Designing a minibinder against a YdcF family protein

The target was a YdcF family protein from Neisseriales, possibly a single domain of it: MKISEKNLQDALILWRYHNVGRDILTINNSIIIGLGSYELRVADFCARLFRSGTGNQIIFTGKNGNWTTDLWGEQCIEAEIFANRVKSFIPEKDIILEKEARNIGENILFSRRLINEANLIYNNIILATKPNTTRRAYATTLALWPEVKDKLLVTSPSYNFDDILLKTNTESIISELIGDLERIIVYPDKGFQIPQEIPFQVIEAYDRLRNSGFTTHCLKA

The starting binder was: SFDFDFDFDSASDQMNDIFGDPFGGGNSSNFEDFDFEKFFSENLSESQLKFAFNFFSSNSDFFSAISPKAFSLSKKLTAILRRVLERRQ

Modelled complex:
């Protein structure tokens, strides 16, 4: 598919809407929860937060479905890949692996369970994820783990939209941004996220991109 | 898309739908002899082919982090998917 300049302008509108991460300043005694994905920079970022003293416990959460085990001859577990990525920097004892979650809702619920079962004490919960996932991570956490609302900080590595375009398939990123917006629209009615306002210009950009055919990651009926 | 939960849940579910257990369950998993080109050509819609192509082509760092074998397989699958998509034009 050929991608126009207008497509990229609309995608940037969506990317900015999705990216609500905050800079983490002047806090300590936090549990850092790194949401598993293919983006290894999230693991690196969690390690930097730990080494700076902002957080003193890391949880890496996420599993990648069973089909990849047969394809690659080994079990693919995102939490283990993240831990292996940072093992030279972070002592194993300071990392807890949550290895069963297959979506962000489960990432939140299963991490909460591990924290409670281990009686971990913390001032804040830091959710670290990709920049364009921070809005959904926030909304999901407030729906499924409302008890941490006043202690919750959602953050990401600081790479921007241009950095993604240089390193990743542009059609795939645009399709991801559209699919994420559809979930923000649909999931509150299912109780999977809190409702969030969507500015008209974001809806217009979404409509133009969907009409251009970037629908690979849209929800199915 | 590769950065939202339901990409992993949705991507995992879609990849499970696409790949399933093509070898009949149990312990049999012989991907070296599996004819991926025939499977993709005969069993996937154009949208499923595009999804799989984007998934493998956009995540090379992730597959490299799993193993050299996973990286090599992802490249092979990307090339096969490209050929199948081009023939449907």
């Amino acid at each position: 598919m050929k991608i126009s300049e207008k497509n990229l302008q609309d995608a940037l509108i969506l990317w900015r809407y999705h990216n609500v991460g905050r800079d983490i300043l002047t806090i300590n005694n936090s549990i850092i929860i790194g949401l598993g994905s293919y983006e290894l920079r999230v693991a690196d970022f969690c390690a930097r937060l730990f080494r700076s003293g902002t957080g003193n416990q890391i949880i890496f959460t996420g599993k990648n479905g069973n089909w990849t085990t047969d394809l690659w001859g080994e079990q693919c577990i995102e939490a283990e890949i993240f831990a292996n990525r940072v093992k030279s920097f972070i002592p194993e004892k300071d990392i807890i692996l949550e290895k069963e979650a297959r979506n962000i809702g489960e990432n939140i619920l299963f991490s909460r369970r591990l924290i409670n079962e281990a009686n971990l004490i913390y001032n804040n919960i830091i959710l670290a994820t990709k920049p364009n996932t921070t809005r959904r991570a926030y909304a999901t956490t407030l729906a499924l783990w409302p008890e941490v609302k006043d202690k919750l900080l959602v953050t990401s590595p600081s790479y921007n939209f241009d950095d993604i375009l240089l390193k990743t398939n542009t059609e795939s990123i645009i399709s991801e941004l559209i699919g994420d917006l559809e979930r923000i629209i649909v999931y509150p009615d299912k109780g999977f996220q809190i409702p969030q306002e969507i500015p008209f210009q974001v809806i217009e950009a979404y409509d133009r991109l969907r009409n251009s055919g970037f629908t690979t990651h849209c929800l199915k009926a | 898309s590769f950065d939202f939960d339901f990409d992993f849940d949705s991507a995992s579910d879609q990849m499970n739908d696409i790949f399933g257990d093509p070898f009949g369950g149990g312990n049999s998993s012989n991907f070296e002899d599996f004819d991926f080109e025939k499977f993709f050509s005969e069993n996937l819609s154009e949208s499923q082919l595009k999804f799989a192509f984007n998934f493998f082509s956009s995540n090379s760092d992730f597959f490299s982090a799993i193993s050299p074998k996973a990286f090599s397989l992802s490249k092979k699958l990307t090339a096969i998917l490209r050929r199948v998509l081009e023939r449907r034009q």

All structures and effects on binding described here were predicted by computer, not measured in a laboratory.

1. The first trial gave the binder glycine in place of Phe8 in a loop, aspartate in place of Ser12 in helix 1, and glutamate in place of Asp61 in helix 3. The original residues had no reliably modelled contacts. Per the model, the trio probably enhanced recognition of the target greatly, and this design became the current lead. Asp12 hydrogen-bonded to target Tyr38, Trp67 and the Gly65 backbone, Glu61 formed salt bridges with target Arg85 and Lys167, and the Gly8 backbone hydrogen-bonded to target Arg136. Any of them could have helped anchor the binder.

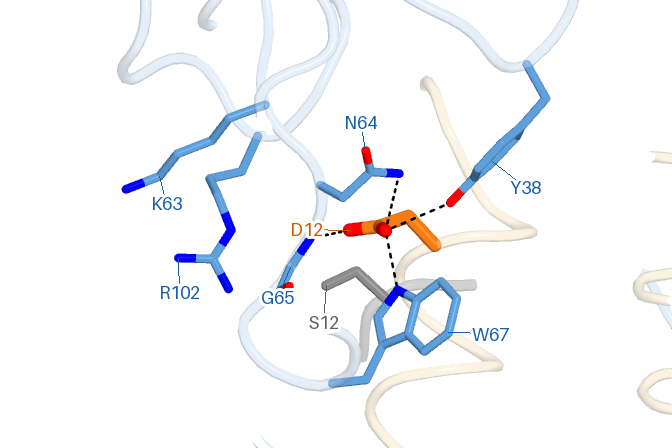
Aspartate in place of Ser12 near target Tyr38, Gly65 and Trp67, with the old side chain gray, the new one orange and target residues blue. Each close-up shows one of several predicted models, with close polar atoms joined by dashes; the discussion ignores those that don't recur across predictions.

2. Next came asparagine in place of Asp12, valine in place of Glu61, and tryptophan in place of Phe51, which lay against target Thr216 and His217. The first two positions supplied the hydrogen bonds and salt bridges just described. Predicted binding fell sharply. The binder could no longer be placed with confidence, perhaps because it had lost both carboxylates, although the bulkier tryptophan could also have been responsible.

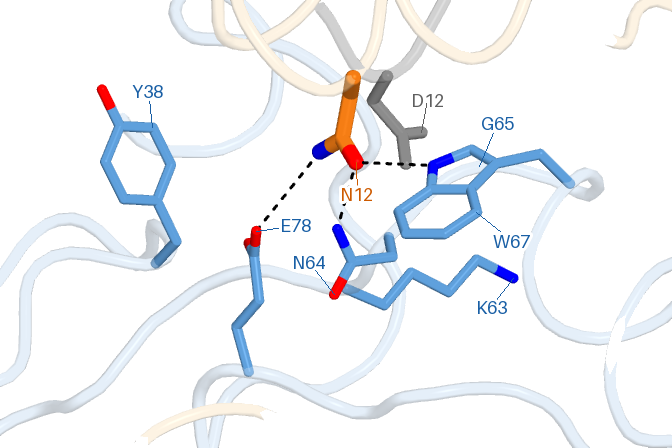
Asparagine in place of Asp12, with target Tyr38, Gly65, Trp67 and Glu78.

3. This trial combined alanine in place of Asp5, arginine in place of Phe51, and glycine in place of Ile66. Asp5 grazed target Tyr187, Phe51 met target Thr216 and His217, and Ile66 nestled against target Trp72, Cys76 and Ile81. Modelled binding suffered badly, and no dependable pose emerged. Glycine removes a hydrophobic side chain and tends to loosen helices, a plausible but unisolated cause.

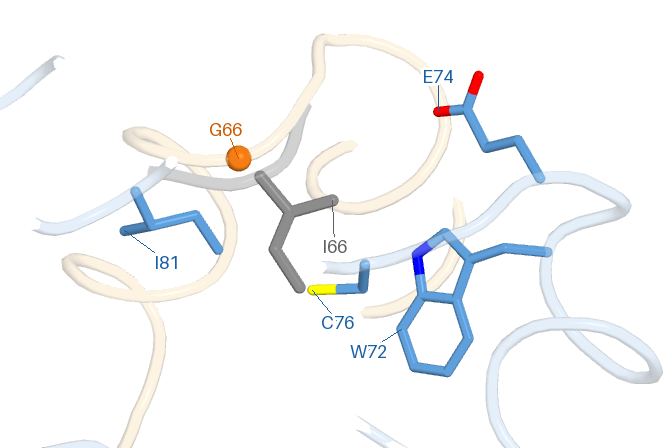
Glycine in place of Ile66, with target Trp72, Cys76 and Ile81.

4. Aspartate went in place of Ser58, a helix 3 residue that touched target Thr168 and hydrogen-bonded to the neighbouring Asn169 backbone. The model suggested that this probably impaired recognition. Asp58 kept the backbone bond, but the pose shifted. Binder Asp9 gained a hydrogen bond to target Thr133, while Asp12 lost its bonds to target Tyr38 and Trp67, possibly a poor exchange.

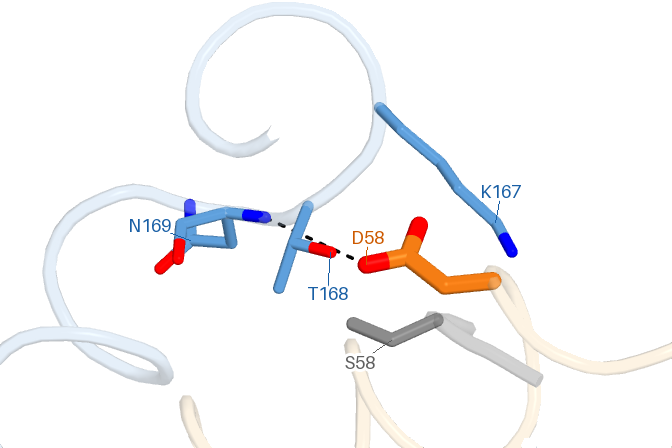
Aspartate in place of Ser58, with target Lys167, Thr168 and Asn169.

5. Methionine was tried in place of Ser28, a loop residue that skimmed the target from Thr69 to Gly73. The prediction showed essentially no change in binding. Met28 found no lasting partner, so its extra hydrophobic surface apparently went unused.

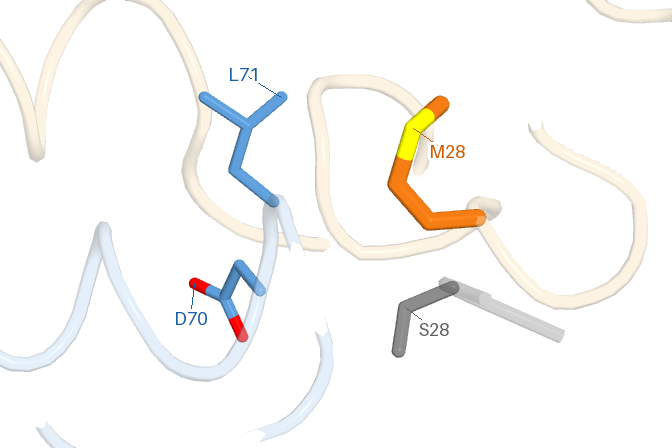
Methionine in place of Ser28 near target Asp70 and Leu71, with the old binder laid onto the new pose.

6. The binder received isoleucine in place of Asp5 and glutamate in place of Ala65. Asp5 had only brushed target Tyr187, and Ala65 target Leu40 and Ile81. With this pair, computed binding was about the same. Ile5 grazed target Phe192, while Glu65 leaned on target Leu40 and formed a salt bridge with target Arg85. That arginine already had binder Glu61 as a partner, which may explain the lack of benefit.

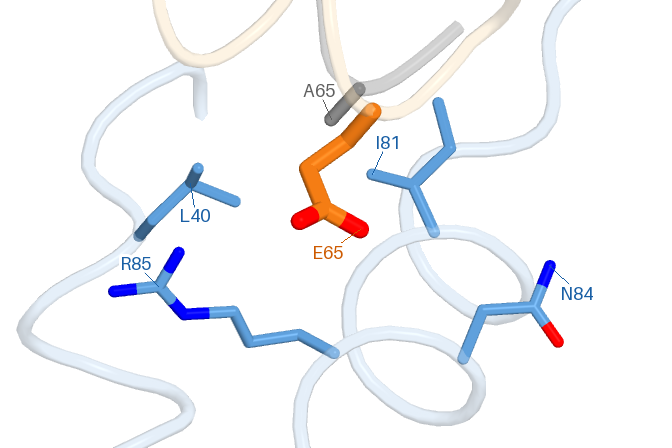
Glutamate in place of Ala65, with target Leu40, Ile81 and Arg85.

7. Phenylalanine went in place of Asp12, the hydrogen-bonding partner of target Tyr38, Gly65 and Trp67. According to the model, recognition was probably weakened. The ring lay against target Ser37, Tyr38, Asn64, Trp67 and Glu78, but its side chain could not supply those hydrogen bonds. Here, polar pairing seemed to matter more than filling space.

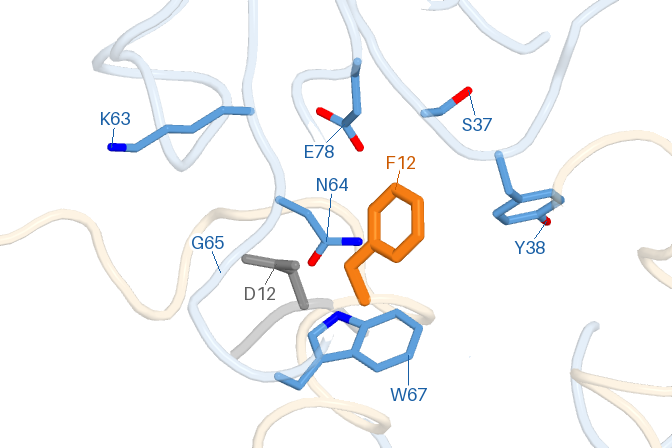
Phenylalanine in place of Asp12, with target Ser37, Tyr38, Asn64, Trp67 and Glu78.

8. This trial put leucine in place of Phe23, tryptophan in place of Phe36, and glutamine in place of Phe62. Phe23 brushed target Asp70, Phe36 in helix 2 rested on target Leu71, and Phe62 in helix 3 sat against target Tyr38, Cys76 and Ile81. The predicted effect was a large decrease in binding, with no trustworthy pose. Polar glutamine on that largely hydrophobic patch was a reasonable suspect, though the other substitutions may have contributed.

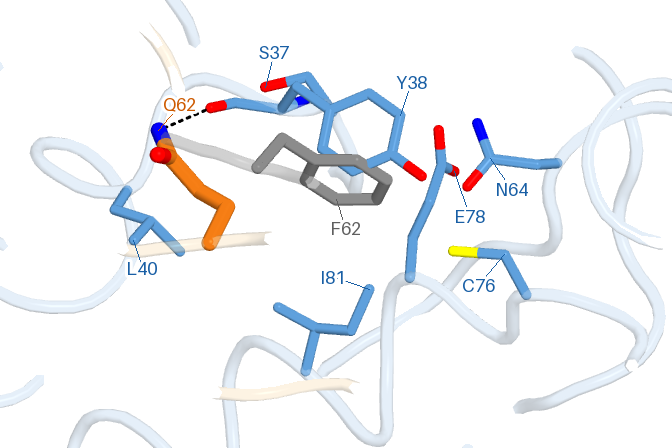
Glutamine in place of Phe62, with target Tyr38, Leu40, Cys76 and Ile81.

9. Phenylalanine was tried in place of Asn59, which lay against target Tyr38 from helix 3. In this case, modelled binding suffered. Phe59 touched the same tyrosine and gained no other partner, so the contacts did not explain the decline.

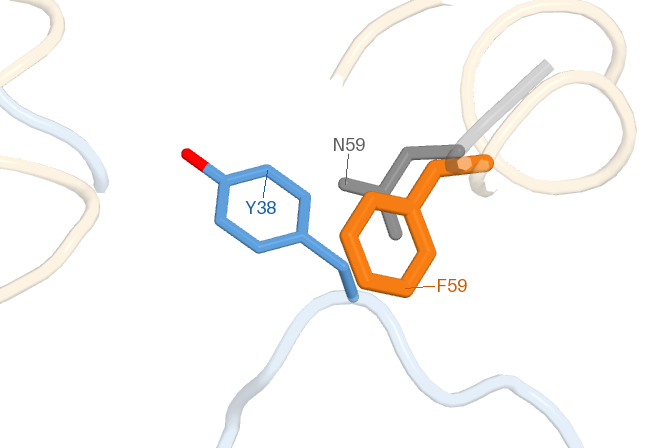
Phenylalanine in place of Asn59, beside target Tyr38.

10. Serine went in place of Phe62, whose ring covered target Tyr38, Cys76 and Ile81. Per the model, this probably impaired recognition severely. One substitution was enough to leave the binder without a credible pose, suggesting that this patch needed a large nonpolar side chain. That also fitted the glutamine result in trial 8.

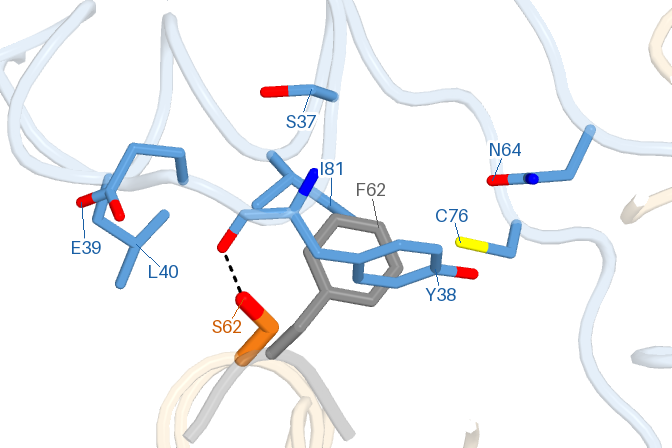
Serine in place of Phe62, with target Tyr38, Leu40, Cys76 and Ile81.

11. Valine was tried in place of Ile66, the helix 3 neighbour of target Trp72, Cys76 and Ile81. Predicted binding increased, making this design the current lead. Val66 kept the contacts with Cys76 and Ile81 but let go of Trp72. Being one carbon smaller yet still hydrophobic, it may have allowed the helix to settle more comfortably.

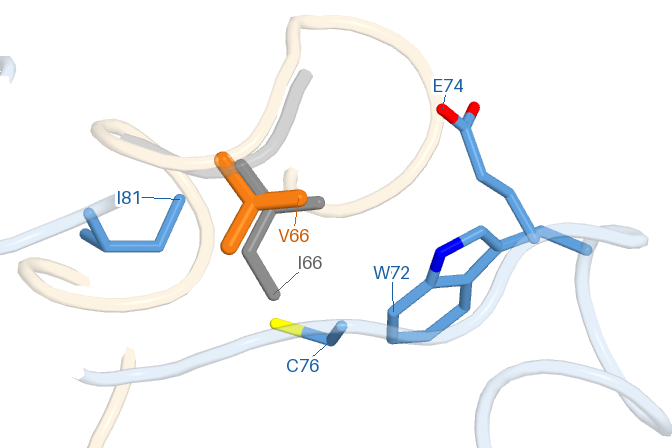
Valine in place of Ile66, with target Trp72, Cys76 and Ile81.

12. Serine in place of Gly20 was paired with aspartate in place of Ser58. In the current lead, the loop residue Gly20 grazed target Asp70, and Ser58 only lightly touched target Thr168, Asn169 and Ser172. With these substitutions, computed binding improved, and both were carried forward. Ser20 made no persistent contact, but Asp58 settled against target Thr168 and Asn169, hydrogen-bonding to the Asn169 backbone and to Ser172. Binder Phe63 also reached target Tyr38. Since aspartate had lowered predicted binding in trial 4, its effect may have depended on Val66 or Ser20, or Ser20 may itself have supplied the gain.

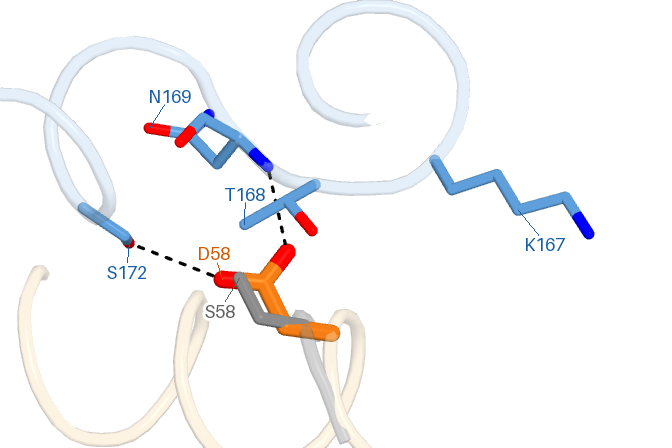
Aspartate in place of Ser58, with target Thr168, Asn169 and Ser172.

13. Leucine went in place of Phe23, a loop residue in glancing contact with target Asp70. The model indicated that recognition probably stayed intact. Leu23 merely brushed target Asp70 and Leu71, so the ring seemed dispensable, making this substitution an unlikely cause of the loss in trial 8.

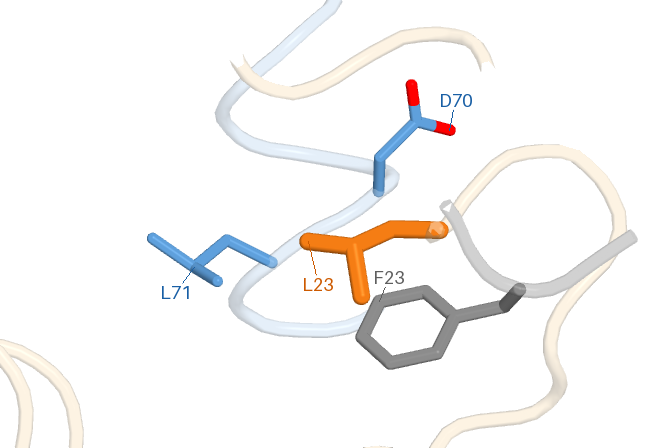
Leucine in place of Phe23, with target Asp70 and Leu71.

14. This trial brought aspartate in place of Ser10, asparagine in place of Asp33, and histidine in place of Asn59. Ser10 in helix 1 skimmed target Arg183, Thr216 and His217, the loop residue Asp33 had no regular partner, and Asn59 met target Tyr38. No appreciable change in binding was predicted. Asp10 grazed target Arg102 and Asn103, Asn33 stayed unengaged, and His59 still met Tyr38, so the substitutions apparently added and removed little.

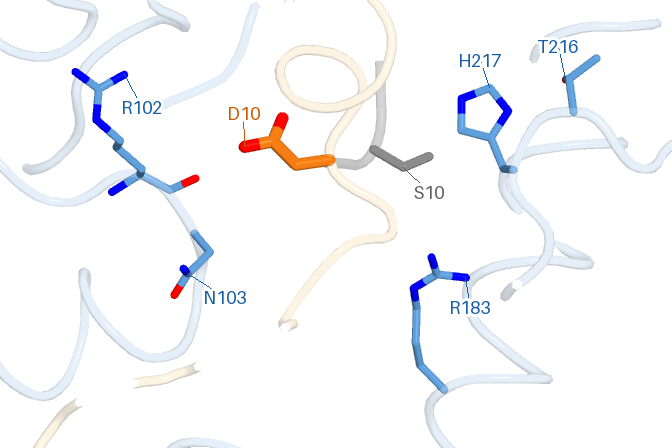
Aspartate in place of Ser10, with target Arg102, Asn103, Arg183, Thr216 and His217.

15. Valine was tried in place of Phe31, a loop residue at the fringe of target Leu71. Here, modelled binding was essentially unaffected. Val31 made the same faint contact, suggesting that side-chain size mattered little at this edge.

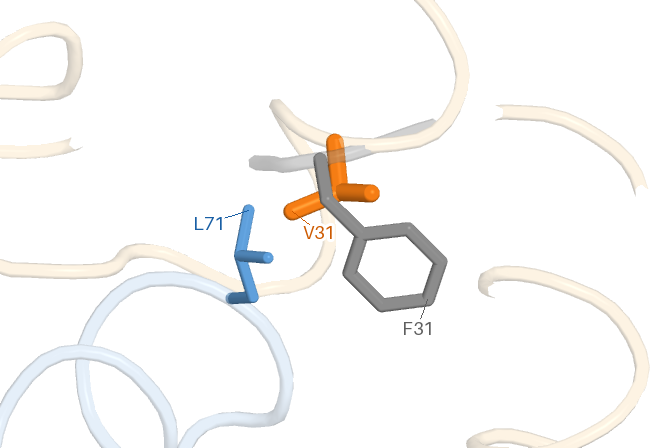
Valine in place of Phe31, beside target Leu71.

16. The binder received proline in place of Asn59, next to target Tyr38, and valine in place of Ala70, which sat against target Trp72 from helix 4. Per the model, the pair probably did great harm to recognition. No reliable pose remained. Proline could have disrupted helix 3, or valine could have crowded the tryptophan, and the trial could not separate the two.

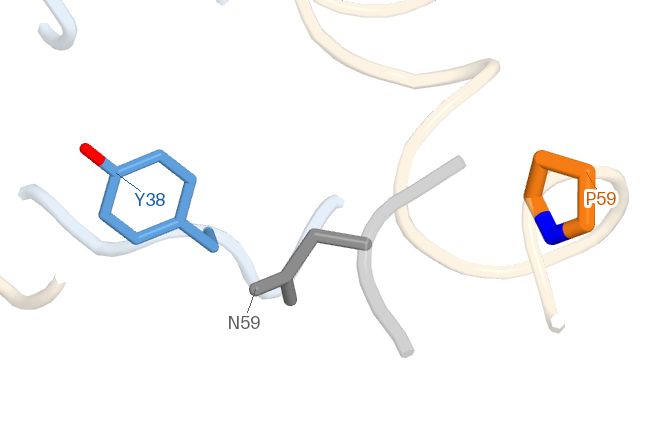
Proline in place of Asn59 near target Tyr38, with the variant laid onto the earlier design's pose.

17. Tyrosine went in place of Phe55, a helix 3 residue lying against target Tyr38 and Trp67. The computed result was a decrease in binding. Tyr55 kept both contacts and added a hydrogen bond to Tyr38, but binder Asp12 lost its own bond to that residue and, along with binder Asp13, paired with target Arg102. The added hydroxyl may have displaced a more useful interaction.

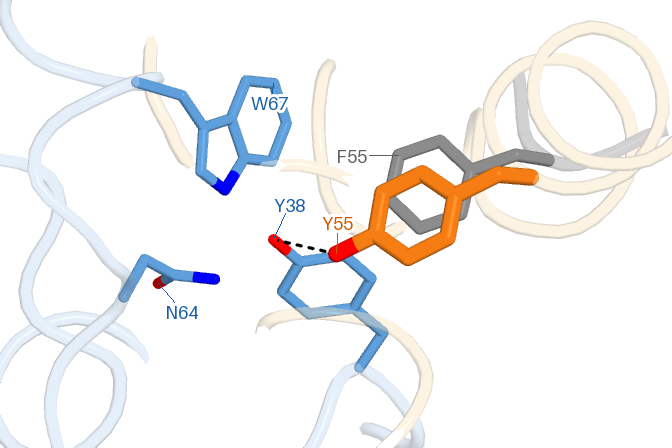
Tyrosine in place of Phe55, with target Tyr38, Asn64 and Trp67.

18. Phenylalanine was again tried in place of Asp12, which still hydrogen-bonded to target Tyr38, Trp67 and the Gly65 backbone but also lay near the like-charged target Glu78. This time, predicted binding suffered heavily. Phe12 rested on target Asn64 and Arg102, and binder Phe62, Phe63 and Val66 each lost some contact with the target. The aspartate's hydrogen bonds apparently outweighed any repulsion and may have helped hold helix 3 in position.

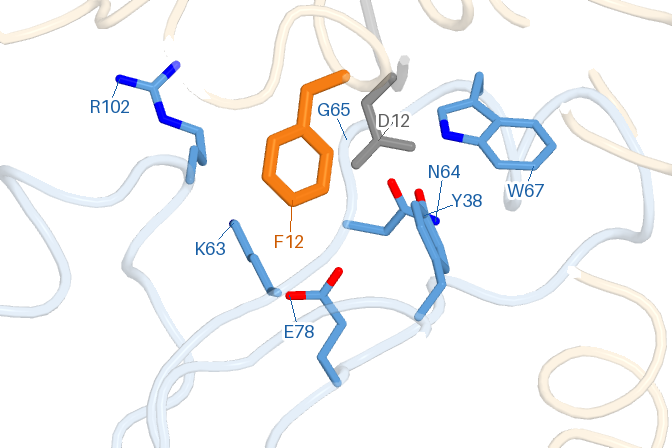
Phenylalanine in place of Asp12, with target Tyr38, Asn64, Gly65, Trp67, Glu78 and Arg102.

The best design overall came from trial 12 and carried Gly8, Asp12, Ser20, Asp58, Glu61 and Val66. It had a confidently modelled interface and far better predicted binding than the start. Its sequence was: SFDFDFDGDSADDQMNDIFSDPFGGGNSSNFEDFDFEKFFSENLSESQLKFAFNFFSDNSEFFSAVSPKAFSLSKKLTAILRRVLERRQ

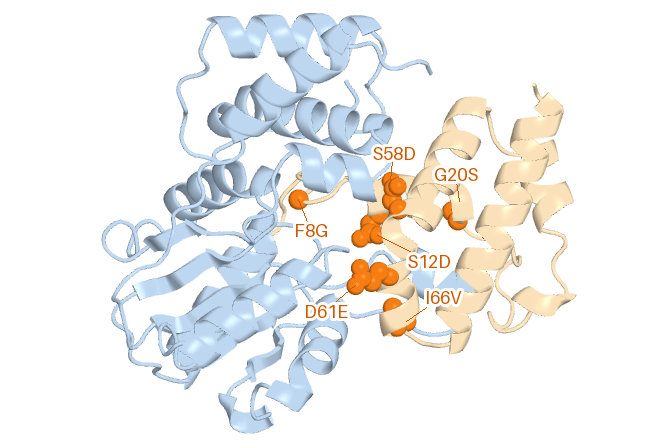
The whole final complex, with the target pale blue, the binder pale orange and side chains that differ from the start as orange spheres.

The predictions favor a binder that surrounds target Tyr38 and Trp67 with both polar and hydrophobic partners. Binder position 12 suits aspartate, for its hydrogen bonds, and position 55 suits phenylalanine over tyrosine. Position 62 appears to need a large nonpolar side chain against target Tyr38, Leu40 and Ile81, while position 66 prefers valine to isoleucine beside target Cys76 and Ile81. Glu61, paired with target Arg85, and Asp58, bonded to target Asn169 and Ser172, belong to the favored design, although each was adopted alongside other substitutions.

The predictions argue against phenylalanine at binder positions 12 and 59, a small polar residue at 62 and, less certainly, proline within helix 3. Binder loop positions 23, 28 and 31 tolerated the substitutions tried but offered no predicted gain.